Mutations in a nanobody directed at an antibiotic biosynthesis monooxygenase

The target was the antibiotic biosynthesis monooxygenase of Actinomycetospora succinea.

Target sequence: MYVIHIAVSLKPGRADEALRSLTDHIVPMSKQRPGFVKGTWYGDGESQGFALLTYSSRELAEQAAADISSTGPGADDPIALESVDVYAVQAEA

Starting nanobody, numbered sequentially along the chain: QVQLQESGGGLVQAGGSLRLSCAASGSILSFYEVGWYRQAPGKEREFVAAIESDGSTDYADSVKGRFTISRDNAKNTVYLQMNSLKPEDTAVYYCAVATWWSNRPGYWGQGTQVTVSS

In silico complex, binder last:
Amino acid sequence: MYVIHIAVSLKPGRADEALRSLTDHIVPMSKQRPGFVKGTWYGDGESQGFALLTYSSRELAEQAAADISSTGPGADDPIALESVDVYAVQAEA
Amino acid sequence: QVQLQESGGGLVQAGGSLRLSCAASGSILSFYEVGWYRQAPGKEREFVAAIESDGSTDYADSVKGRFTISRDNAKNTVYLQMNSLKPEDTAVYYCAVATWWSNRPGYWGQGTQVTVSS
């Protein structure tokens, strides 16, 4: 299995909006993607956010990461993209 | 970045048909919701049709039964088949993509003119 690691920043004063967009759109969209296994979204709730998205294959993870990074959030969105990286899963507990 | 290009517009008589195409770089159209919108002179842009990644479709009431949205994943292209065209369908038609990041369309094409004469 492969993971996509995503880092974002939350725009000042817009953390609650970002967290609603996460639950209302980003999570459902992630669940519909081919090869999606699970996702964990975490952060400090005010300025930094992260996602660890697990995919069933390298190809599907790399395709999703490329699409996510090439589209990016819009100027009006409550978040800004910092990084997108793909790694192999080496162990789980 | 993602670029969208509409094609297939033109002049057609009422009752006629046109097929619009929306082509994109990369595979973005196969993974995201793609919509068609239209804007007539002096009016606000309005929703026409959308197709989701799972193939689910939605249509504005004014076009149901006359328009069909479809996707060809091999060509990374979305189509809008427009049948039984009316003068009221005259507008610039845009394709747009709502990405993983937002339910609002973030990428828009340049538009293609559709003119329906009586």

All structures and binding effects described here were predicted by computation, not measured in a laboratory.

1. After Tyr32→Trp in CDR1, with Trp100→Met and Trp101→Leu in CDR3, the binder showed a large loss in predicted affinity relative to the starting design, which remained the reference. No reliable pose emerged. Originally, Tyr32 had hydrogen-bonded to target Arg33, Trp100 had packed against target Ile6, Ile26, Met29 and Ile68, and Trp101 against target Val8, Ile68, Pro73, Ile79 and Leu81. Smaller side chains may have underfilled this hydrophobic surface, although no mutation could be blamed individually.

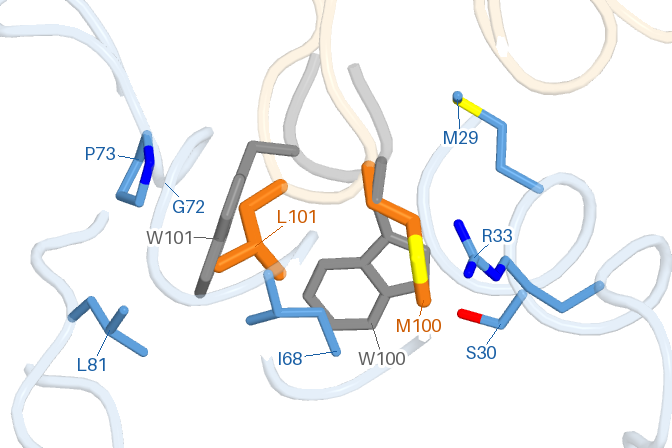
Trp101→Leu and Trp100→Met near target Met29, Ile68, Pro73 and Leu81, with old side chains in gray, new ones in orange and target residues in blue. Only one of the repeated predictions is pictured each time, with dashes for its possible hydrogen bonds; the text counts only contacts that most of the models share.

2. Due to Ser102→Gly in CDR3, the modelled interaction was severely undermined, leaving no dependable pose, and the reference stood. Ser102 had hydrogen-bonded to target His25 through its backbone, which glycine could also do, so this contact did not explain the loss. Added flexibility may have unsettled this particular version of the loop.

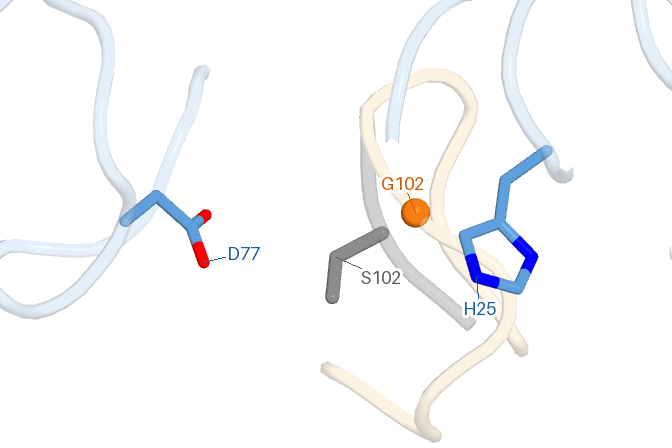
Ser102→Gly with target His25 and Asp77.

3. With Ser27→Arg and Tyr32→Gly in CDR1 and Ser53→Trp in CDR2, the binder ranked alongside the reference in predicted affinity, and the reference was retained. Both serines had only grazed the target. Arg27 formed a salt bridge with target Asp67 but approached the similarly charged Arg33, while Trp53 packed against target Gln32 and Pro34. Gly32 lost the tyrosine's contacts with target Arg33 and Asp67. Gains and losses may have cancelled.

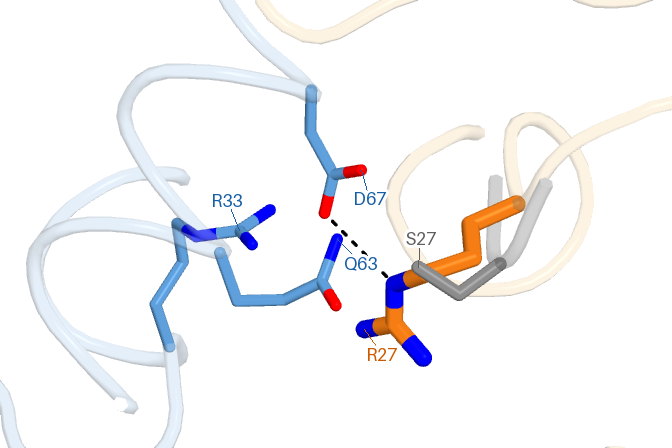
Ser27→Arg with target Arg33, Gln63 and Asp67.

4. Together, Ser53→Phe and Asp54→Asn in CDR2 and Trp100→Arg in CDR3 were predicted to improve binding, and this design became the reference. Phe53 covered target Pro28, Met29 and Gln32, a helical patch suited to a nonpolar ring, whereas Asn54 only brushed Gln32. Arg100 retained packing against target Ile26 and Met29, presumably through its aliphatic stem, and gained a backbone hydrogen bond to Ser21, though it lay near the positive Arg33. The pose also shifted, bringing binder Tyr32 onto target His25 and Trp101 onto Ile26, so credit could not be divided among the mutations.

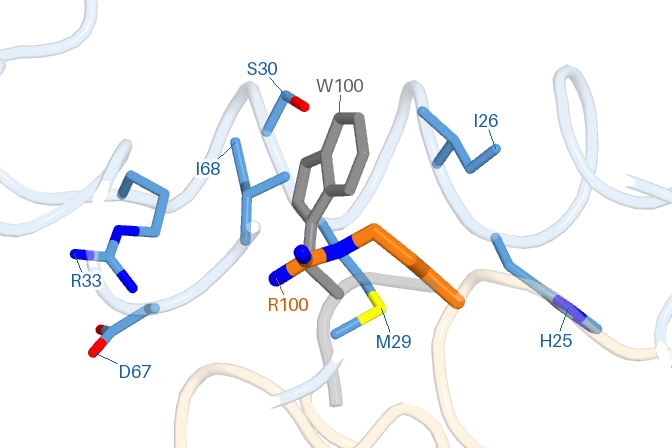
Trp100→Arg among target His25, Ile26, Met29, Arg33, Asp67 and Ile68.

5. Introducing Tyr32→Phe into the binder kept its predicted affinity about level, and the reference was unchanged. Both rings packed against target His25 and Met29, suggesting that the hydroxyl contributed little in this pose. Nearby, binder Thr99 gained a backbone hydrogen bond to His25, and Asn103 moved from His25 to target Arg20 and Ser21, without evident net benefit.

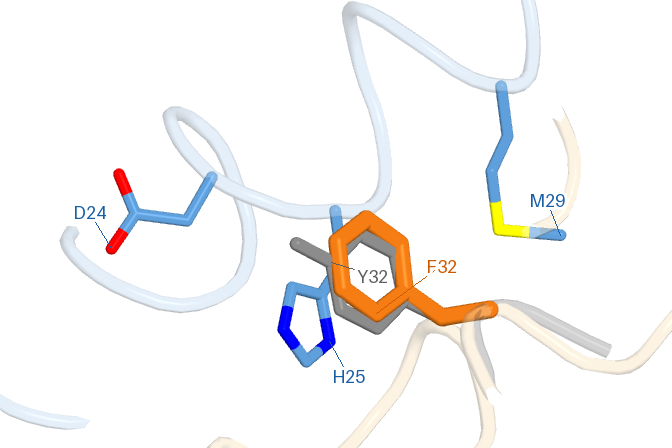
Tyr32→Phe with target Asp24, His25 and Met29.

6. After Tyr32→Leu, the binder showed a loss in computed affinity, and the mutation was discarded. Leucine still reached target His25 and Met29, but binder Trp101 lost its packing against target Ile68. In this pose, a flat ring may have supported the neighbouring CDR3 better than a branched aliphatic side chain.

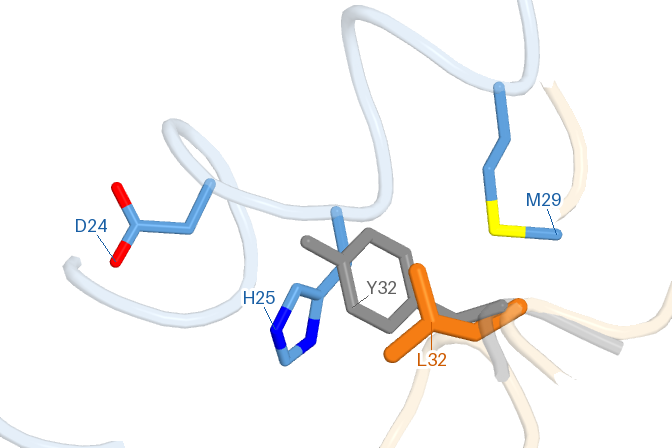
Tyr32→Leu with target Asp24, His25 and Met29.

7. Due to Asn54→Arg, the modelled interaction was neither reinforced nor undermined, and Asn54 stayed. Asparagine had skimmed target Gln32, and arginine merely skimmed Pro28 as well. The position appeared too peripheral for extra length or charge to matter.

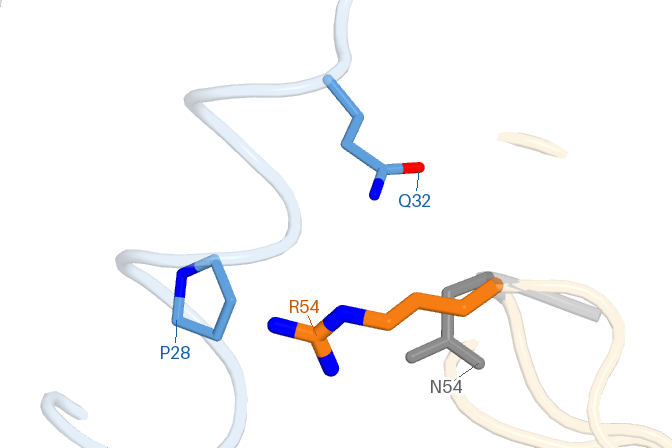
Asn54→Arg with target Pro28 and Gln32.

8. With Asn103→Ile in CDR3, the binder ranked above the reference in predicted affinity and replaced it. Asparagine had rested against target His25, whereas isoleucine packed on Arg20 and Ser21, earlier in the same helix. Binder Thr99 gained a backbone hydrogen bond to His25 as Arg100 lost its own to Ser21. Asn103 had reached the same residues in round 5 without benefit, suggesting that the gain came from placing a hydrophobic side chain against the nonpolar portions of Arg20 and Ser21.

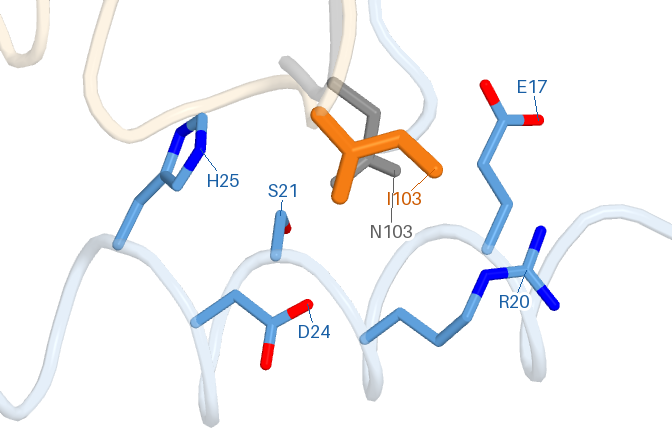
Asn103→Ile with target Glu17, Arg20, Ser21 and His25.

9. The combination of Tyr32→Phe, Ser102→Gly and Gly106→Ser was computed to improve binding, and all were carried forward. Phe32 and Gly102 preserved their predecessors' contacts. In CDR3, where Gly106 had made no lasting contact, the serine hydrogen-bonded to target Asp77, a natural partner for a hydroxyl. Binder Thr99 also engaged Asp77 and Thr71, and Arg100 packed on target Ile68. Ser106 was a plausible contributor but was never tested alone. The glycine that had been so damaging in round 2 was tolerated here, implying that its effect depended on the surrounding residues.

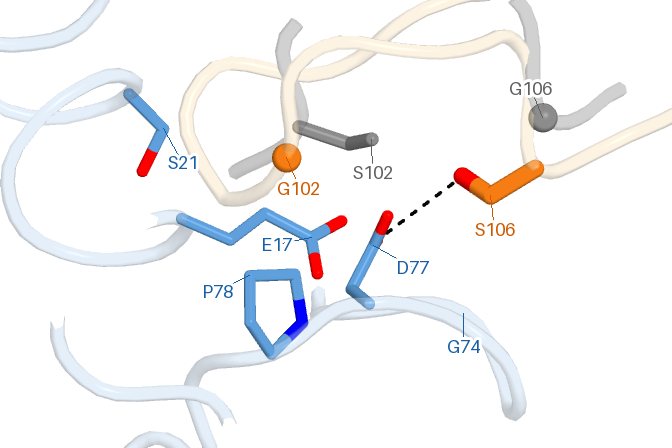
Ser102→Gly and Gly106→Ser with target Glu17, Ser21, Gly74 and Asp77.

10. Introducing Phe53→Arg lowered the predicted affinity, so the phenylalanine was kept. Arginine still packed on target Met29 and formed a salt bridge with Asp67, but it abandoned Pro28 and Gln32 and came close to Arg33. The ion pair apparently could not repay the lost packing and the repulsion between like charges.

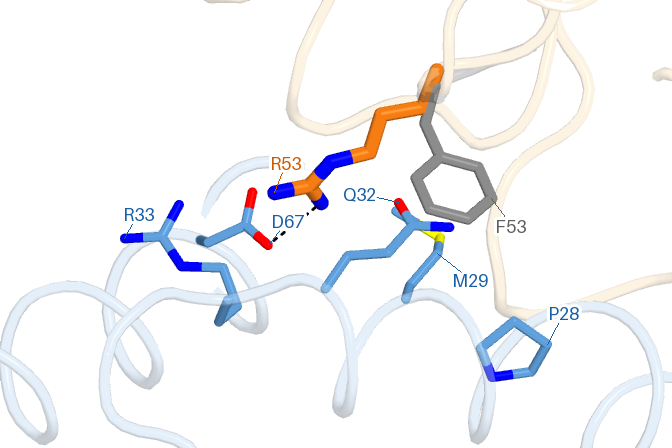
Phe53→Arg with target Pro28, Met29, Gln32, Arg33 and Asp67.

11. After Gly102→Pro, the binder showed a steep loss in predicted affinity, with no credible pose, and the reference stood. Gly102, like the serine before it, had made a backbone hydrogen bond to target His25. Proline lacks an amide hydrogen and restricts backbone geometry, and either property could have disrupted this part of CDR3.

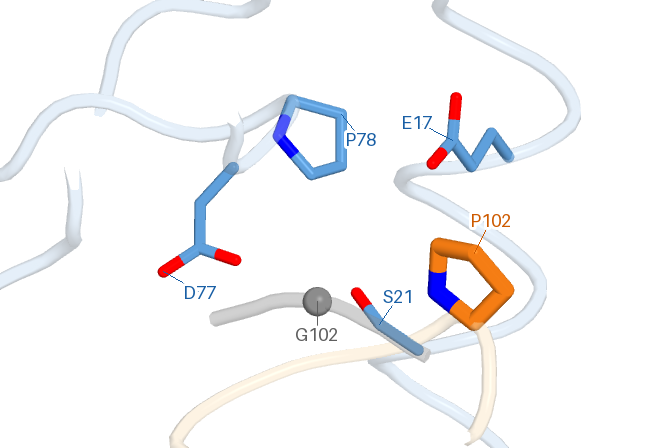
Gly102→Pro, superimposed on the earlier design's pose, with target Glu17, Ser21, Asp77 and Pro78.

12. Due to Tyr107→Met in CDR3, the modelled interaction was undermined, and Tyr107 was retained. The tyrosine had hydrogen-bonded to the backbone of target Gly72 and Pro73 and packed against Gly74. Methionine, with neither ring nor hydroxyl, made only glancing contact with Thr71. Binder Thr99 and Ser106 also lost their hydrogen bonds to target Asp77, suggesting that the tyrosine had helped hold this target loop against CDR3.

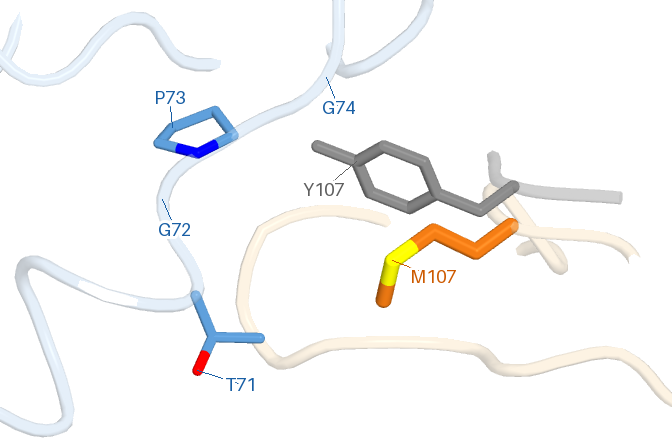
Tyr107→Met with target Thr71, Gly72, Pro73 and Gly74.

13. With Leu29→Val, Ser30→Ala and Phe32→Tyr in CDR1, the binder ranked below the reference in computed affinity, and none was adopted. Position 29 remained marginal to the interface, and Tyr32 packed as phenylalanine had. Alanine, however, could not reproduce the hydrogen bonds from binder Ser30 to target Asp67 and Ser70. That loss was the likeliest cause, although it was not isolated.

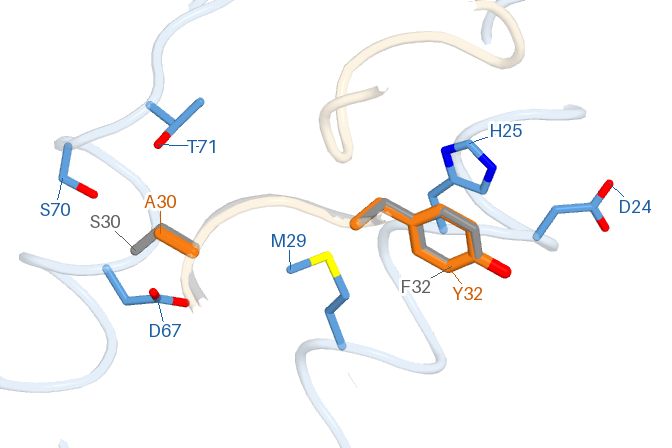
Phe32→Tyr and Ser30→Ala with target His25, Met29, Asp67 and Ser70.

14. Phe31→Met in CDR1 was predicted to improve binding, and the variant became the reference. Both side chains packed against target Thr71, so the visible gains lay elsewhere. Binder Arg100 now packed on target Asp67 and hydrogen-bonded to its backbone, while Tyr107 added packing on Pro73. The slender, flexible methionine may have allowed CDR3 to settle more closely.

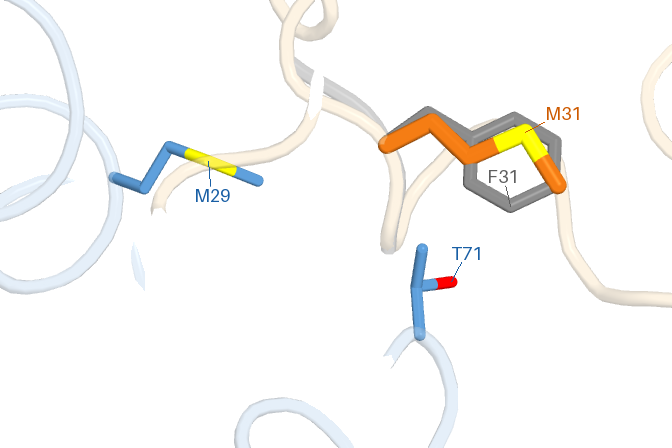
Phe31→Met with target Met29 and Thr71.

15. Introducing Leu29→Tyr, Phe32→Ile and Asn54→Ser sharply lowered the predicted affinity, and the reference was kept. Tyr29 gained packing on target Met29 and Arg33, Ile32 still met His25 and Met29, and Ser54 had no stable contact. Elsewhere in CDR1, Ser30 exchanged its hydrogen bonds to target Asp67 and Ser70 for one to Thr71, and Met31 lost its packing on Thr71. The bulky tyrosine may have displaced the loop, and removing the ring at position 32 echoed round 6, but these effects could not be separated.

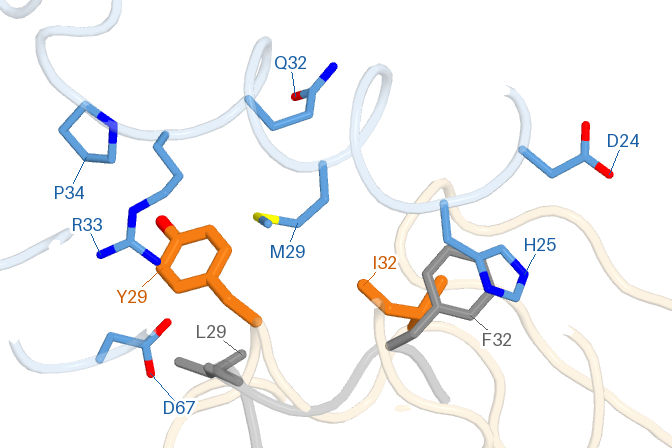
Leu29→Tyr and Phe32→Ile with target His25, Met29, Arg33 and Asp67.

16. After Ser27→Gln, Ser30→Thr and Met31→Leu in CDR1, the binder showed a large loss in computed affinity, and all were set aside. Gln27 lost the serine's light touch on target Thr71, while Leu31 still packed there. Thr30 hydrogen-bonded to Thr71 instead of target Asp67 and Ser70, and binder Arg100 lost its packing on target His25 and Asp67 and its hydrogen bond to the Asp67 backbone. Branching at position 30 or 31 may have disturbed the fit of both loops.

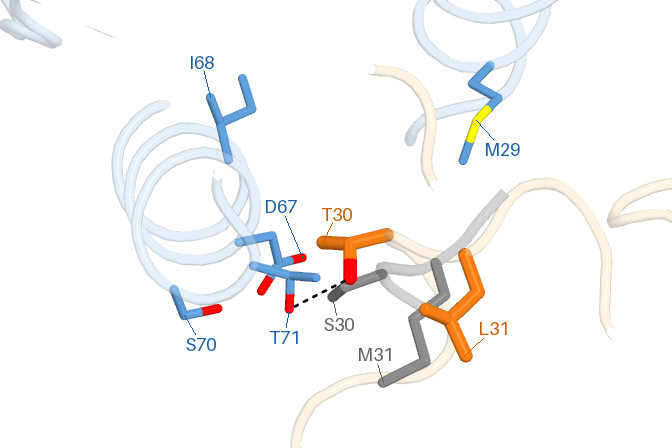
Ser30→Thr and Met31→Leu with target Asp67, Ser70 and Thr71.

The best design overall came from round 14, and it was predicted to bind far better than the starting nanobody, with a confidently modelled interface. It carried Phe31→Met, Tyr32→Phe, Ser53→Phe, Asp54→Asn, Trp100→Arg, Ser102→Gly, Asn103→Ile and Gly106→Ser.

Final sequence: QVQLQESGGGLVQAGGSLRLSCAASGSILSMFEVGWYRQAPGKEREFVAAIEFNGSTDYADSVKGRFTISRDNAKNTVYLQMNSLKPEDTAVYYCAVATRWGIRPSYWGQGTQVTVSS

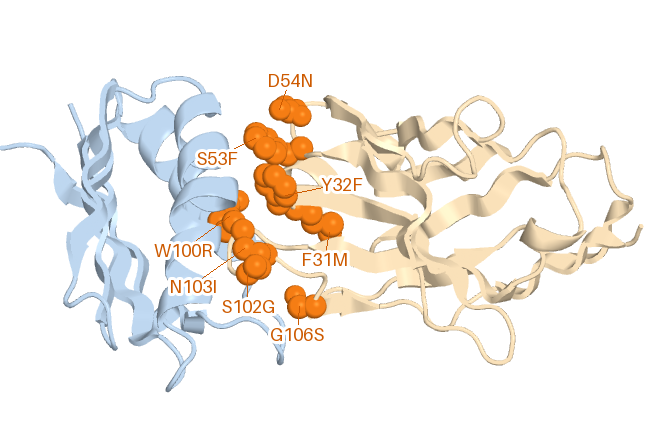
The final complex, with the target in pale blue, the binder in pale orange and side chains differing from the start as orange spheres.

Taken together, the predictions favored an interface centred on CDR3. Trp101, never varied alone, covered the target's hydrophobic Ile26, Ile68, Pro73, Ile79 and Leu81. Beside it, Arg100 combined packing with a salt bridge to target Asp67. The target helix bearing His25 was best served by backbone hydrogen bonds from binder positions 99 and 102, a hydrophobic side chain at 103, and aromatic rings at 32 and 53, with Arg104 pairing with target Glu17. The target loop from Thr71 to Asp77 suited hydroxyl-bearing residues at binder positions 99, 106 and 107, the last also aromatic, and a flexible methionine at 31. A serine at 30 linked CDR1 to target Asp67 and Ser70, while position 54 appeared to matter little.

The predictions disfavored proline at binder position 102, arginine at 53, methionine at 107 and, in the final pose, branched aliphatic residues at 32. Glycine at 102 was acceptable only in the remodelled binder, and every set of CDR1 mutations that broke the hydrogen bonds of Ser30 to target Asp67 and Ser70 fared worse. A new salt bridge or packing contact was generally not worth the loss of established ones.